Mutating a minibinder against a flavin reductase like protein

The target is a flavin reductase like domain-containing protein from Streptomycetaceae.

Target sequence: MTRAPGPLVAAEQAEKVKQEARAREAFRRVMGSFPTGVTVVTAPADDGPRGMTCSSLTSVCLQPPTLAVCLRTASSTLAAALRQGGFAVNLLHGGAERAARVFSTDVPDRFALVGWRMSEKGLPLLTEDVCAYAQCEVSRTVEAGDHTMVLGAVIDAGVVPGTPLVYAHRSFRPWDVLPITPERPEGGR

Starting binder sequence: DRTEPYRDLTPRQEEAYVAIMEAAGVEPDEARRLLAAVKAGDGDAADALEDIMDRPLFDSILM

Modelled complex:
Amino acid sequence: MTRAPGPLVAAEQAEKVKQEARAREAFRRVMGSFPTGVTVVTAPADDGPRGMTCSSLTSVCLQPPTLAVCLRTASSTLAAALRQGGFAVNLLHGGAERAARVFSTDVPDRFALVGWRMSEKGLPLLTEDVCAYAQCEVSRTVEAGDHTMVLGAVIDAGVVPGTPLVYAHRSFRPWDVLPITPERPEGGR
Amino acid sequence: DRTEPYRDLTPRQEEAYVAIMEAAGVEPDEARRLLAAVKAGDGDAADALEDIMDRPLFDSILM
């Protein structure tokens, strides 16, 4: 028969919970101060595509070309990516913050709200909201608390004209002062 | 124009926005009233819709 904790034990447990909440909030503020691009990670599923907004994109290495994203472990997008062994990263352009919001929840029919197509590699690609994309095979995963880091070997990638969307301080900003130049000569210094 | 992205929604697209608001904790009738106000050109309603959609976005450190 369990007993309710006494007043001193309950007060200590309440303070620990407050400290952990303060630590999580401090961490969120730190990460909000680190400007990132914004992506929607997409993957196919038998009953339609899956997608999830993600700001945790990083490059990992060049040989082979490899990137990583961190997705909520419980997300249907992660499940789809692992089941199919593939995913795409859709880098949003500066006018696409509505798309970032649409893919922040895991509700059905979100793809009705955006332009998209299935690629020849069998991955969903956004068509109207992007300035770049990468199509990936899953190479490995690392579970880290409530998220899973997914490494993807890049099998196809491209850039389209447009400035990227930037996320910082819990807000979106277009990067509209330096347009992308997709055909840059190799060998320049 | 704060309401431009929400004009001319199909019924399927309307249901998708209602579902997004419900997932963020908004009652279905309130979500439908808010969306109707947005479609009628109410800019404050459009701001409220976008604030609702921001809730799950701002709860994740990986957004």

All structures and binding effects described here are computed predictions, not laboratory measurements.

Round 1 makes the binder mutations R12W, A23K and D59Y. R12 forms a salt bridge with target D109 and rests against target A112, while A23 and D59 only graze target V107 and R28, respectively. The variant ranks far lower, and no reliable complex is predicted. Losing the salt bridge is a plausible cause, but the other two mutations could be equally responsible. The starting design remains the incumbent, the best design so far.

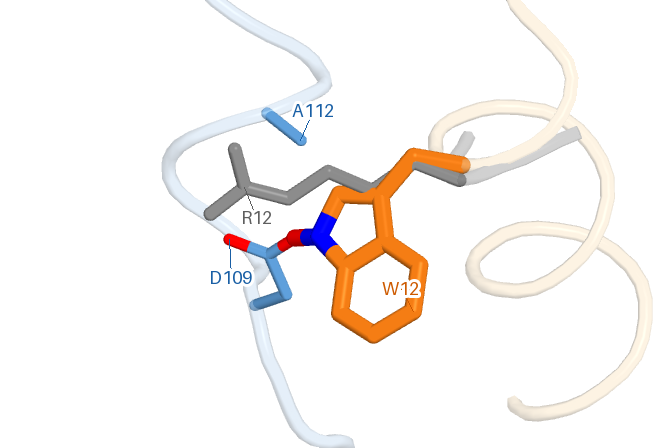
R12W near target D109 and A112, with the old side chain in gray, the new one in orange and target residues in blue. In every panel, a dashed line is a polar contact in that particular model; the text counts only contacts that most of the models share.

Round 2 changes the binder's third helix with P56Q, F58E, D59K and S60N. On the target, P56 touches T105, F58 lies against Y167 and R170, D59 brushes R28, and S60 brushes H147. Predicted binding is improved, and this variant becomes the incumbent. N60 hydrogen bonds to target R72 and to the backbone of target S104. Q56 meets target S104 and T105, E58 keeps only target R170, and K59 grazes target R72. The longer reach of asparagine may help, as may removing a proline from a helix, but the effects cannot be separated.

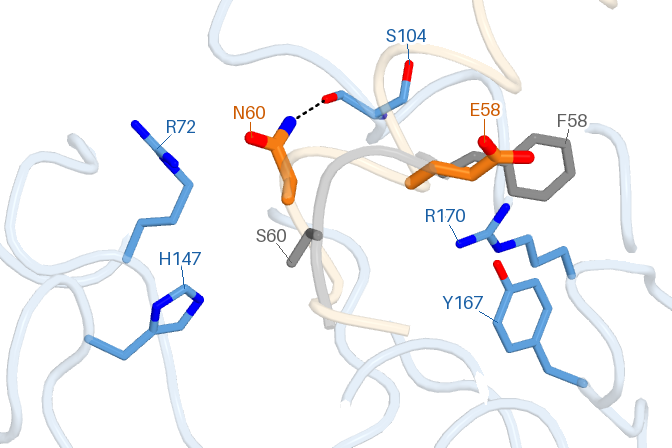
S60N and F58E with target R72, S104, H147, Y167 and R170.

Round 3 tests D54P alone. Binder D54, in the third helix, forms a salt bridge with target R101. The predicted effect is strongly negative, with no trustworthy placement of the binder. Proline has neither the negative charge nor the backbone NH that a helix uses for hydrogen bonding, so it probably costs the salt bridge and disturbs the helix too.

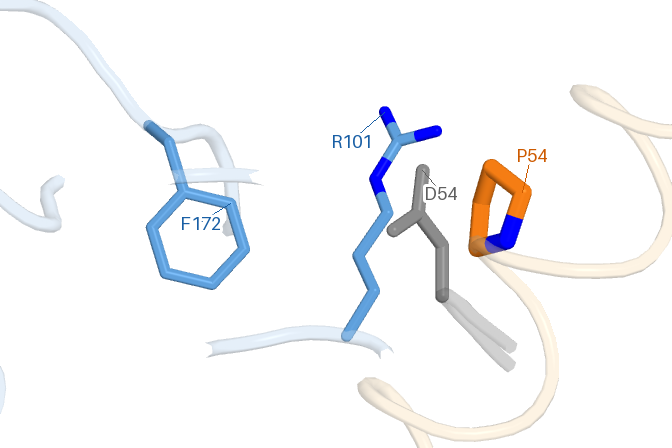
D54P with target R101 and F172.

Round 4 makes A16V in the binder's first helix, where alanine contacts target D109 and L113. Predicted affinity is higher, and V16 is carried forward. Valine keeps both neighbors and also reaches target R110. Its extra methyl groups likely fill a small space that alanine leaves open.

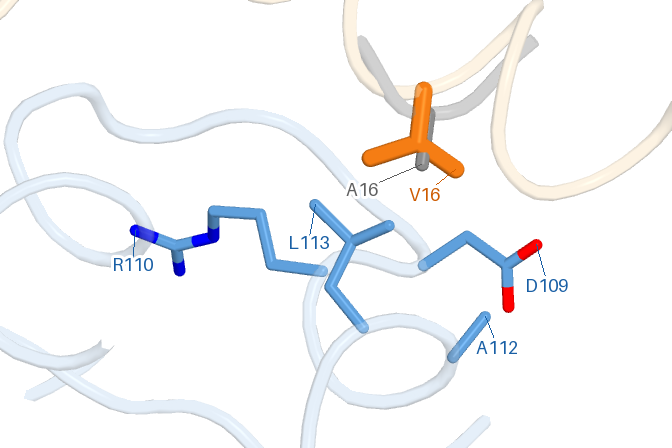
A16V among target D109, R110, A112 and L113.

Round 5 combines M53I, Q56F and I61V, all in the binder's third helix. On the target, M53 lies along R101, Q56 against S104 and T105, and I61 against T53 and S55. This design ranks far worse and is dropped. The prediction yields no dependable complex, so there are no new contacts to explain the result or single out a mutation.

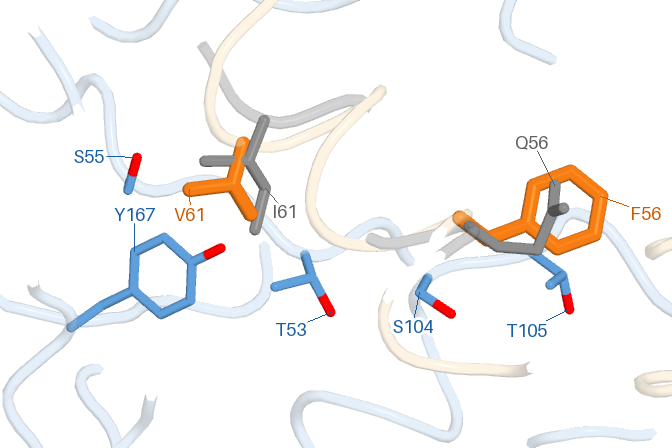
I61V and Q56F near target T53, S55, S104, T105 and Y167.

Round 6 introduces P5R and A19D along with two reversions, V16A and N60S. Binder P5 skims target R98, A19 touches target V107, and V16 sits among target D109, R110 and L113. Binder N60 contacts target R72 and hydrogen bonds to the backbone of target S104. Predicted binding is sharply reduced, so the incumbent stays. R5 puts a positive charge close to target R98, and D19 puts a negative one against hydrophobic target V107. A16 no longer reaches target R110, S60 loses the hydrogen bond, and binder E50 loses a salt bridge with target R101. Several liabilities probably add up, though only V16A undoes a gain already seen in isolation.

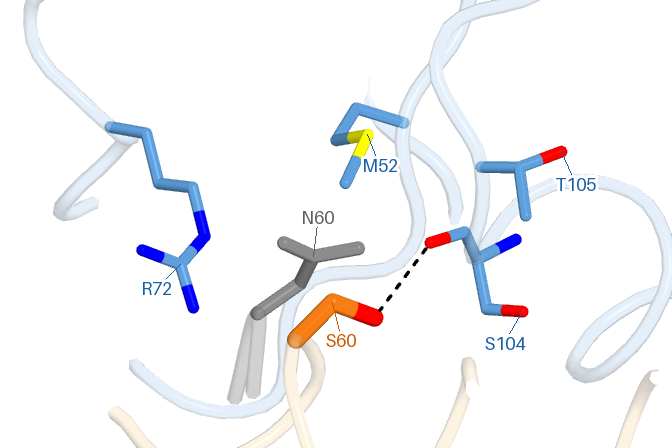
N60S with target M52, R72, S104 and T105.

Round 7 brings A23L, M53N, L57D and I61L. On the target, A23 touches T105, M53 touches R101, I61 meets T53 and S55, and L57 nestles among T53, A100, R101, S104 and F172. The variant ranks much lower, lacks a credible bound arrangement, and is discarded. L57D is the natural suspect, because burying a carboxylate in place of leucine is costly, but it is not tested alone.

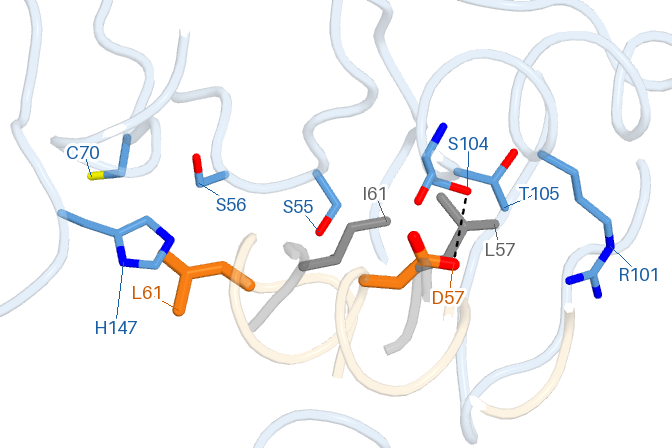
L57D and I61L near target S55, R101, S104 and T105.

Round 8 alters the binder's terminal loops with P5Q and L62F. P5 has only a glancing contact with target R98, as L62 does with target R28 and M31. Predicted affinity is lower, and neither mutation is kept. Q5 gains a hydrogen bond to target R98, while F62 just brushes target S55. Elsewhere, binder L57 loses target A100 and R101, and binder A23 loses target T105. The bulky ring may nudge the binder out of position. In any case, an added hydrogen bond does not guarantee a better design.

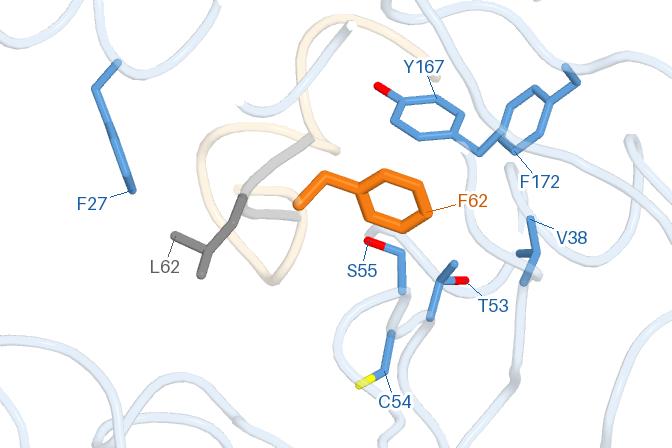
L62F near target F27, T53, C54, S55, Y167 and F172.

Round 9 makes M63S at the binder's last residue, which rests on target M31. The predicted effect is negative, and methionine stays. S63 hydrogen bonds to target R72 and, through its backbone, to target H147, and binder E58 gains a salt bridge with target R170. However, the contact with target M31 is gone, and binder L57 and A23 lose the same neighbors as in round 8. The short side chain seems to let the tail settle elsewhere, in a less favorable arrangement.

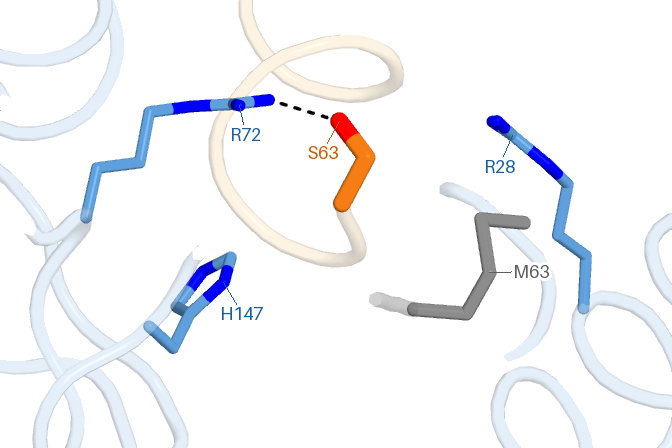
M63S with target R28, R72 and H147, with the old binder laid onto the new pose.

Round 10 tries M63E, again replacing the methionine that lies against target M31. It ranks worse and is set aside. E63 makes only faint contact with target M31 and S55, and binder L57 loses target A100. A charged side chain may be a poor partner for the target's methionine, although these small contact changes do not settle the cause.

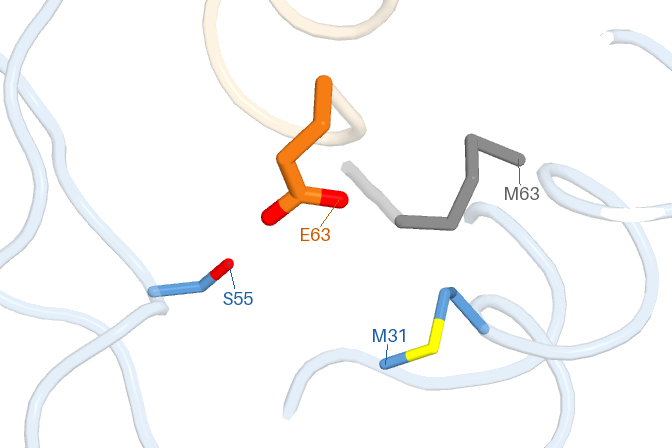
M63E with target M31 and S55, with the old binder laid onto the new pose.

Round 11 places amides at three binder positions with A19N, M53Q and M63Q. The old residues touch target V107, R101 and M31, respectively. Predicted binding is improved, and all three mutations enter the incumbent. N19 and Q53 keep their predecessors' partners, Q63 lightly touches target R28, M31 and S55, and binder Q13 regains a contact with target A112. The contacts do not clearly explain the gain. Binder L57 loses target A100 here too, so that loss alone is unlikely to account for the preceding setbacks, and methionine is evidently not required at binder position 63.

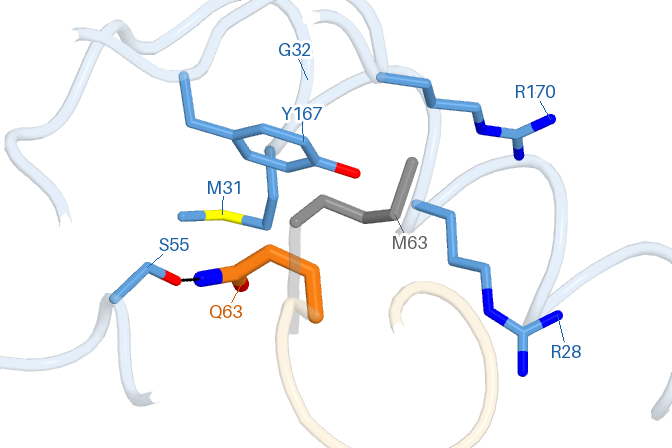
M63Q near target R28, M31, S55, Y167 and R170.

Round 12 pairs V16L with I61L. Binder V16 contacts target D109, R110 and L113, while binder I61 now touches target T53. The pair ranks lower and is not adopted. L61 spreads across target T53, C54, S55 and Y167 and makes a backbone hydrogen bond to target S55. L16, despite its size, loses target R110, and binder Q13 loses its close fit against target A112. Since position 61 gains contacts, the likelier problem is that leucine fits position 16 less well than compact valine.

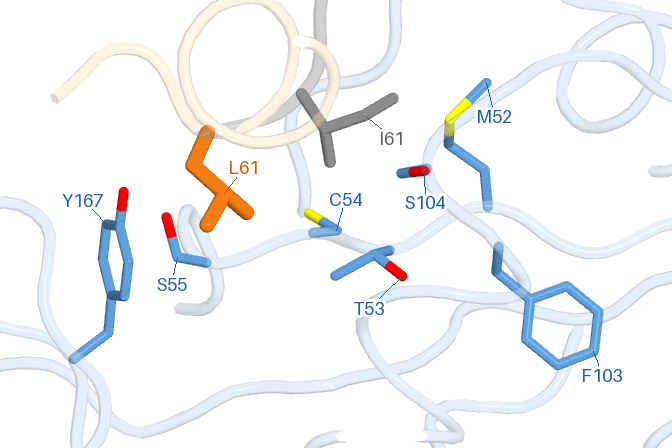
I61L with target T53, C54, S55 and Y167.

Round 13 tests I61Y, replacing the binder isoleucine beside target T53. Predicted binding is essentially unchanged, so the incumbent holds. Y61 contacts a different patch, target M52, R72 and S104. Binder A23 and Q56 pick up target T105, while binder I20 loses target V107. The ring appears to trade one set of contacts for another of similar worth.

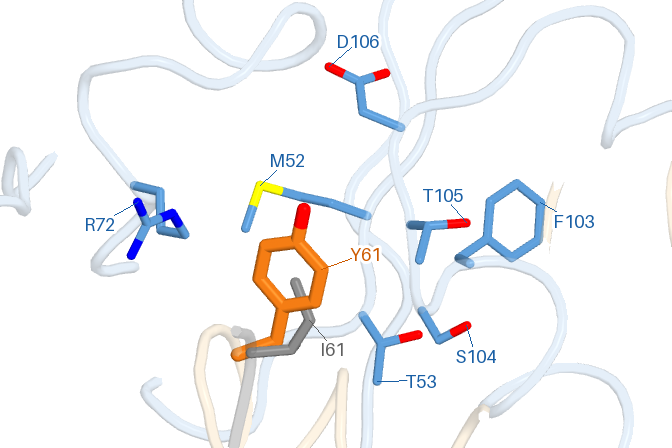
I61Y with target M52, T53, R72 and S104.

Round 14 combines A46L and I61L in the binder's third helix. A46 has no lasting contact with the target, and I61 touches target T53. Predicted affinity is higher, and both leucines are carried forward. L61 again covers target T53, C54, S55 and Y167, while L46 makes no consistent target contact. The broader fit of L61 is the visible explanation and strengthens the suspicion against V16L in round 12. Still, leucine at position 46 could contribute by stabilizing the binder itself.

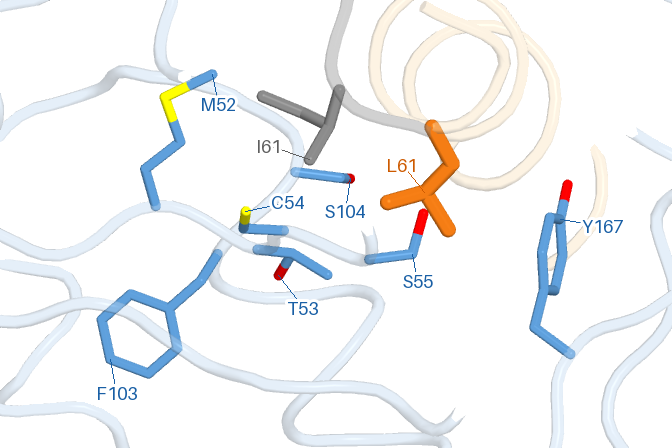
I61L beside target M52, T53, C54, S55 and Y167.

Round 15 makes E50L. Binder E50 lies against target R101 and forms a salt bridge with it. The variant ranks about the same, and glutamate is retained. L50 still touches target R101 without the charge pairing, and binder Y6 loses target R98. This salt bridge seems dispensable, perhaps because leucine can lie along the arginine's hydrocarbon stem while binder D54 supplies a countercharge.

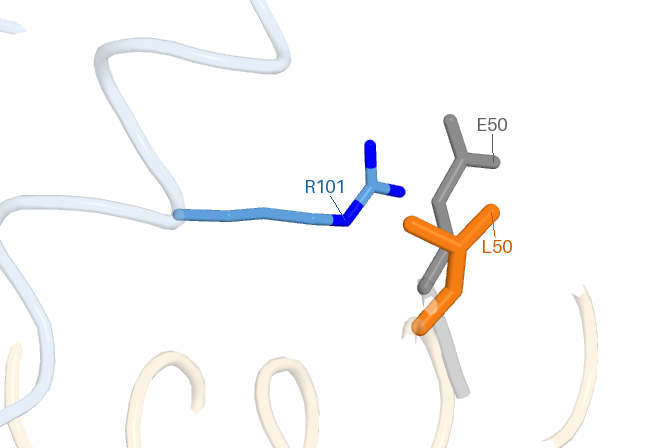
E50L next to target R101.

Round 16 tries E22I in the binder's first helix, at a residue with no persistent target contact. The predicted effect is neutral, leaving the incumbent in place. I22 finds no steady partner on the target either, although binder Q56 gains a contact with target S104. A hydrophobic side chain presumably adds little where it has no target surface to cover.

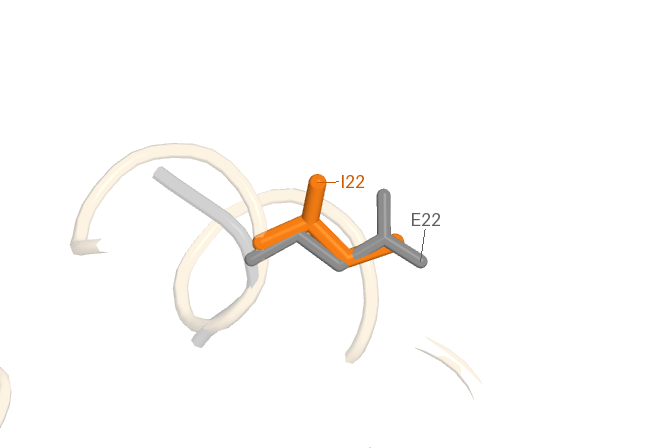
E22I, with no target residue near enough to be drawn.

Round 17 makes Q13I. Binder Q13 hydrogen bonds to the backbone of target A112 and rests against target A112 and L113. Predicted binding is greatly reduced, and the mutation is rejected. I13 touches both residues, but its side chain cannot form the hydrogen bond. Binder R12, I20 and Y6 also lose contact with target A112, T105 and R98, respectively. The glutamine's bond probably holds the first helix in position, a job that hydrophobic contact alone does not do.

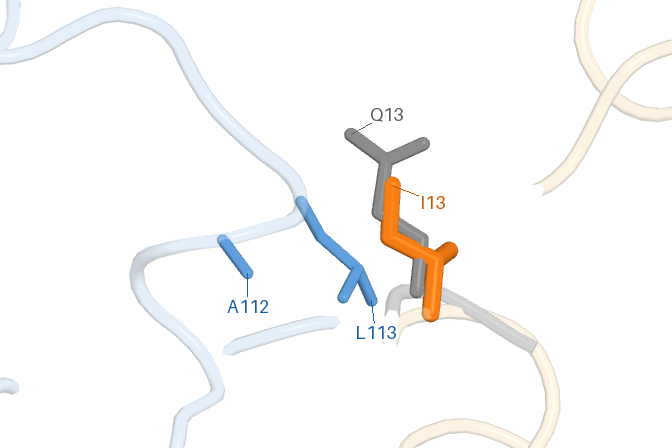
Q13I with target A112 and L113.

The best design overall is the incumbent from round 14. It ranks far higher than the start, and its interface is predicted with confidence.

Final binder sequence: DRTEPYRDLTPRQEEVYVNIMEAAGVEPDEARRLLAAVKAGDGDALDALEDIQDRQLEKNLLQ

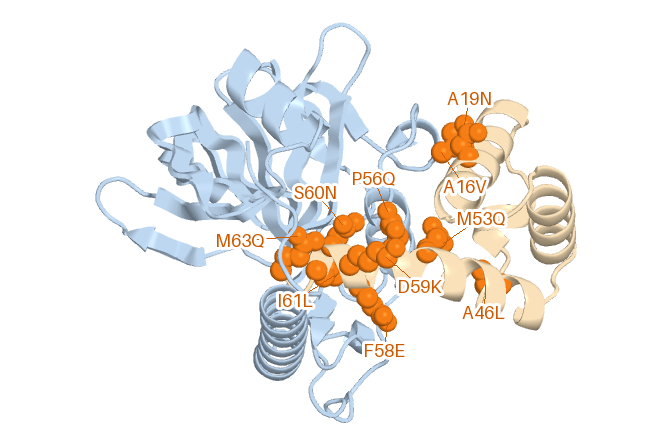
The whole final complex, with the target in pale blue, the binder in pale orange and side chains that differ from the start as orange spheres.

The predictions favor a binder that engages this target with two helices. On the first, they favor glutamine at position 13, bonded to the backbone of target A112, and compact valine at 16, against target D109, R110 and L113. Both have support from single mutations. Around them, binder R12 pairs with target D109, Y17 hydrogen bonds to target R98, and N19 and I20 cover target V107, though none of these is tested alone.

On the third helix, the predictions favor aspartate at 54 opposite target R101, and leucines at 57 and 61. Binder L57 meets target T53, S104 and F172, and L61 meets target T53, C54, S55 and Y167. A neutral amide at 60 links target R72 and the backbone of target S104. The case for positions 57, 60 and 61 rests on contacts and combined mutations, so it is less certain.

The predictions disfavor isoleucine at binder position 13, proline at 54, and serine or glutamate at 63. More tentatively, they argue against a negative charge at 57, a positive charge facing target R98, and leucine at 16. Swapping glutamate for a hydrophobic residue at binder position 22 or 50 brings no predicted benefit.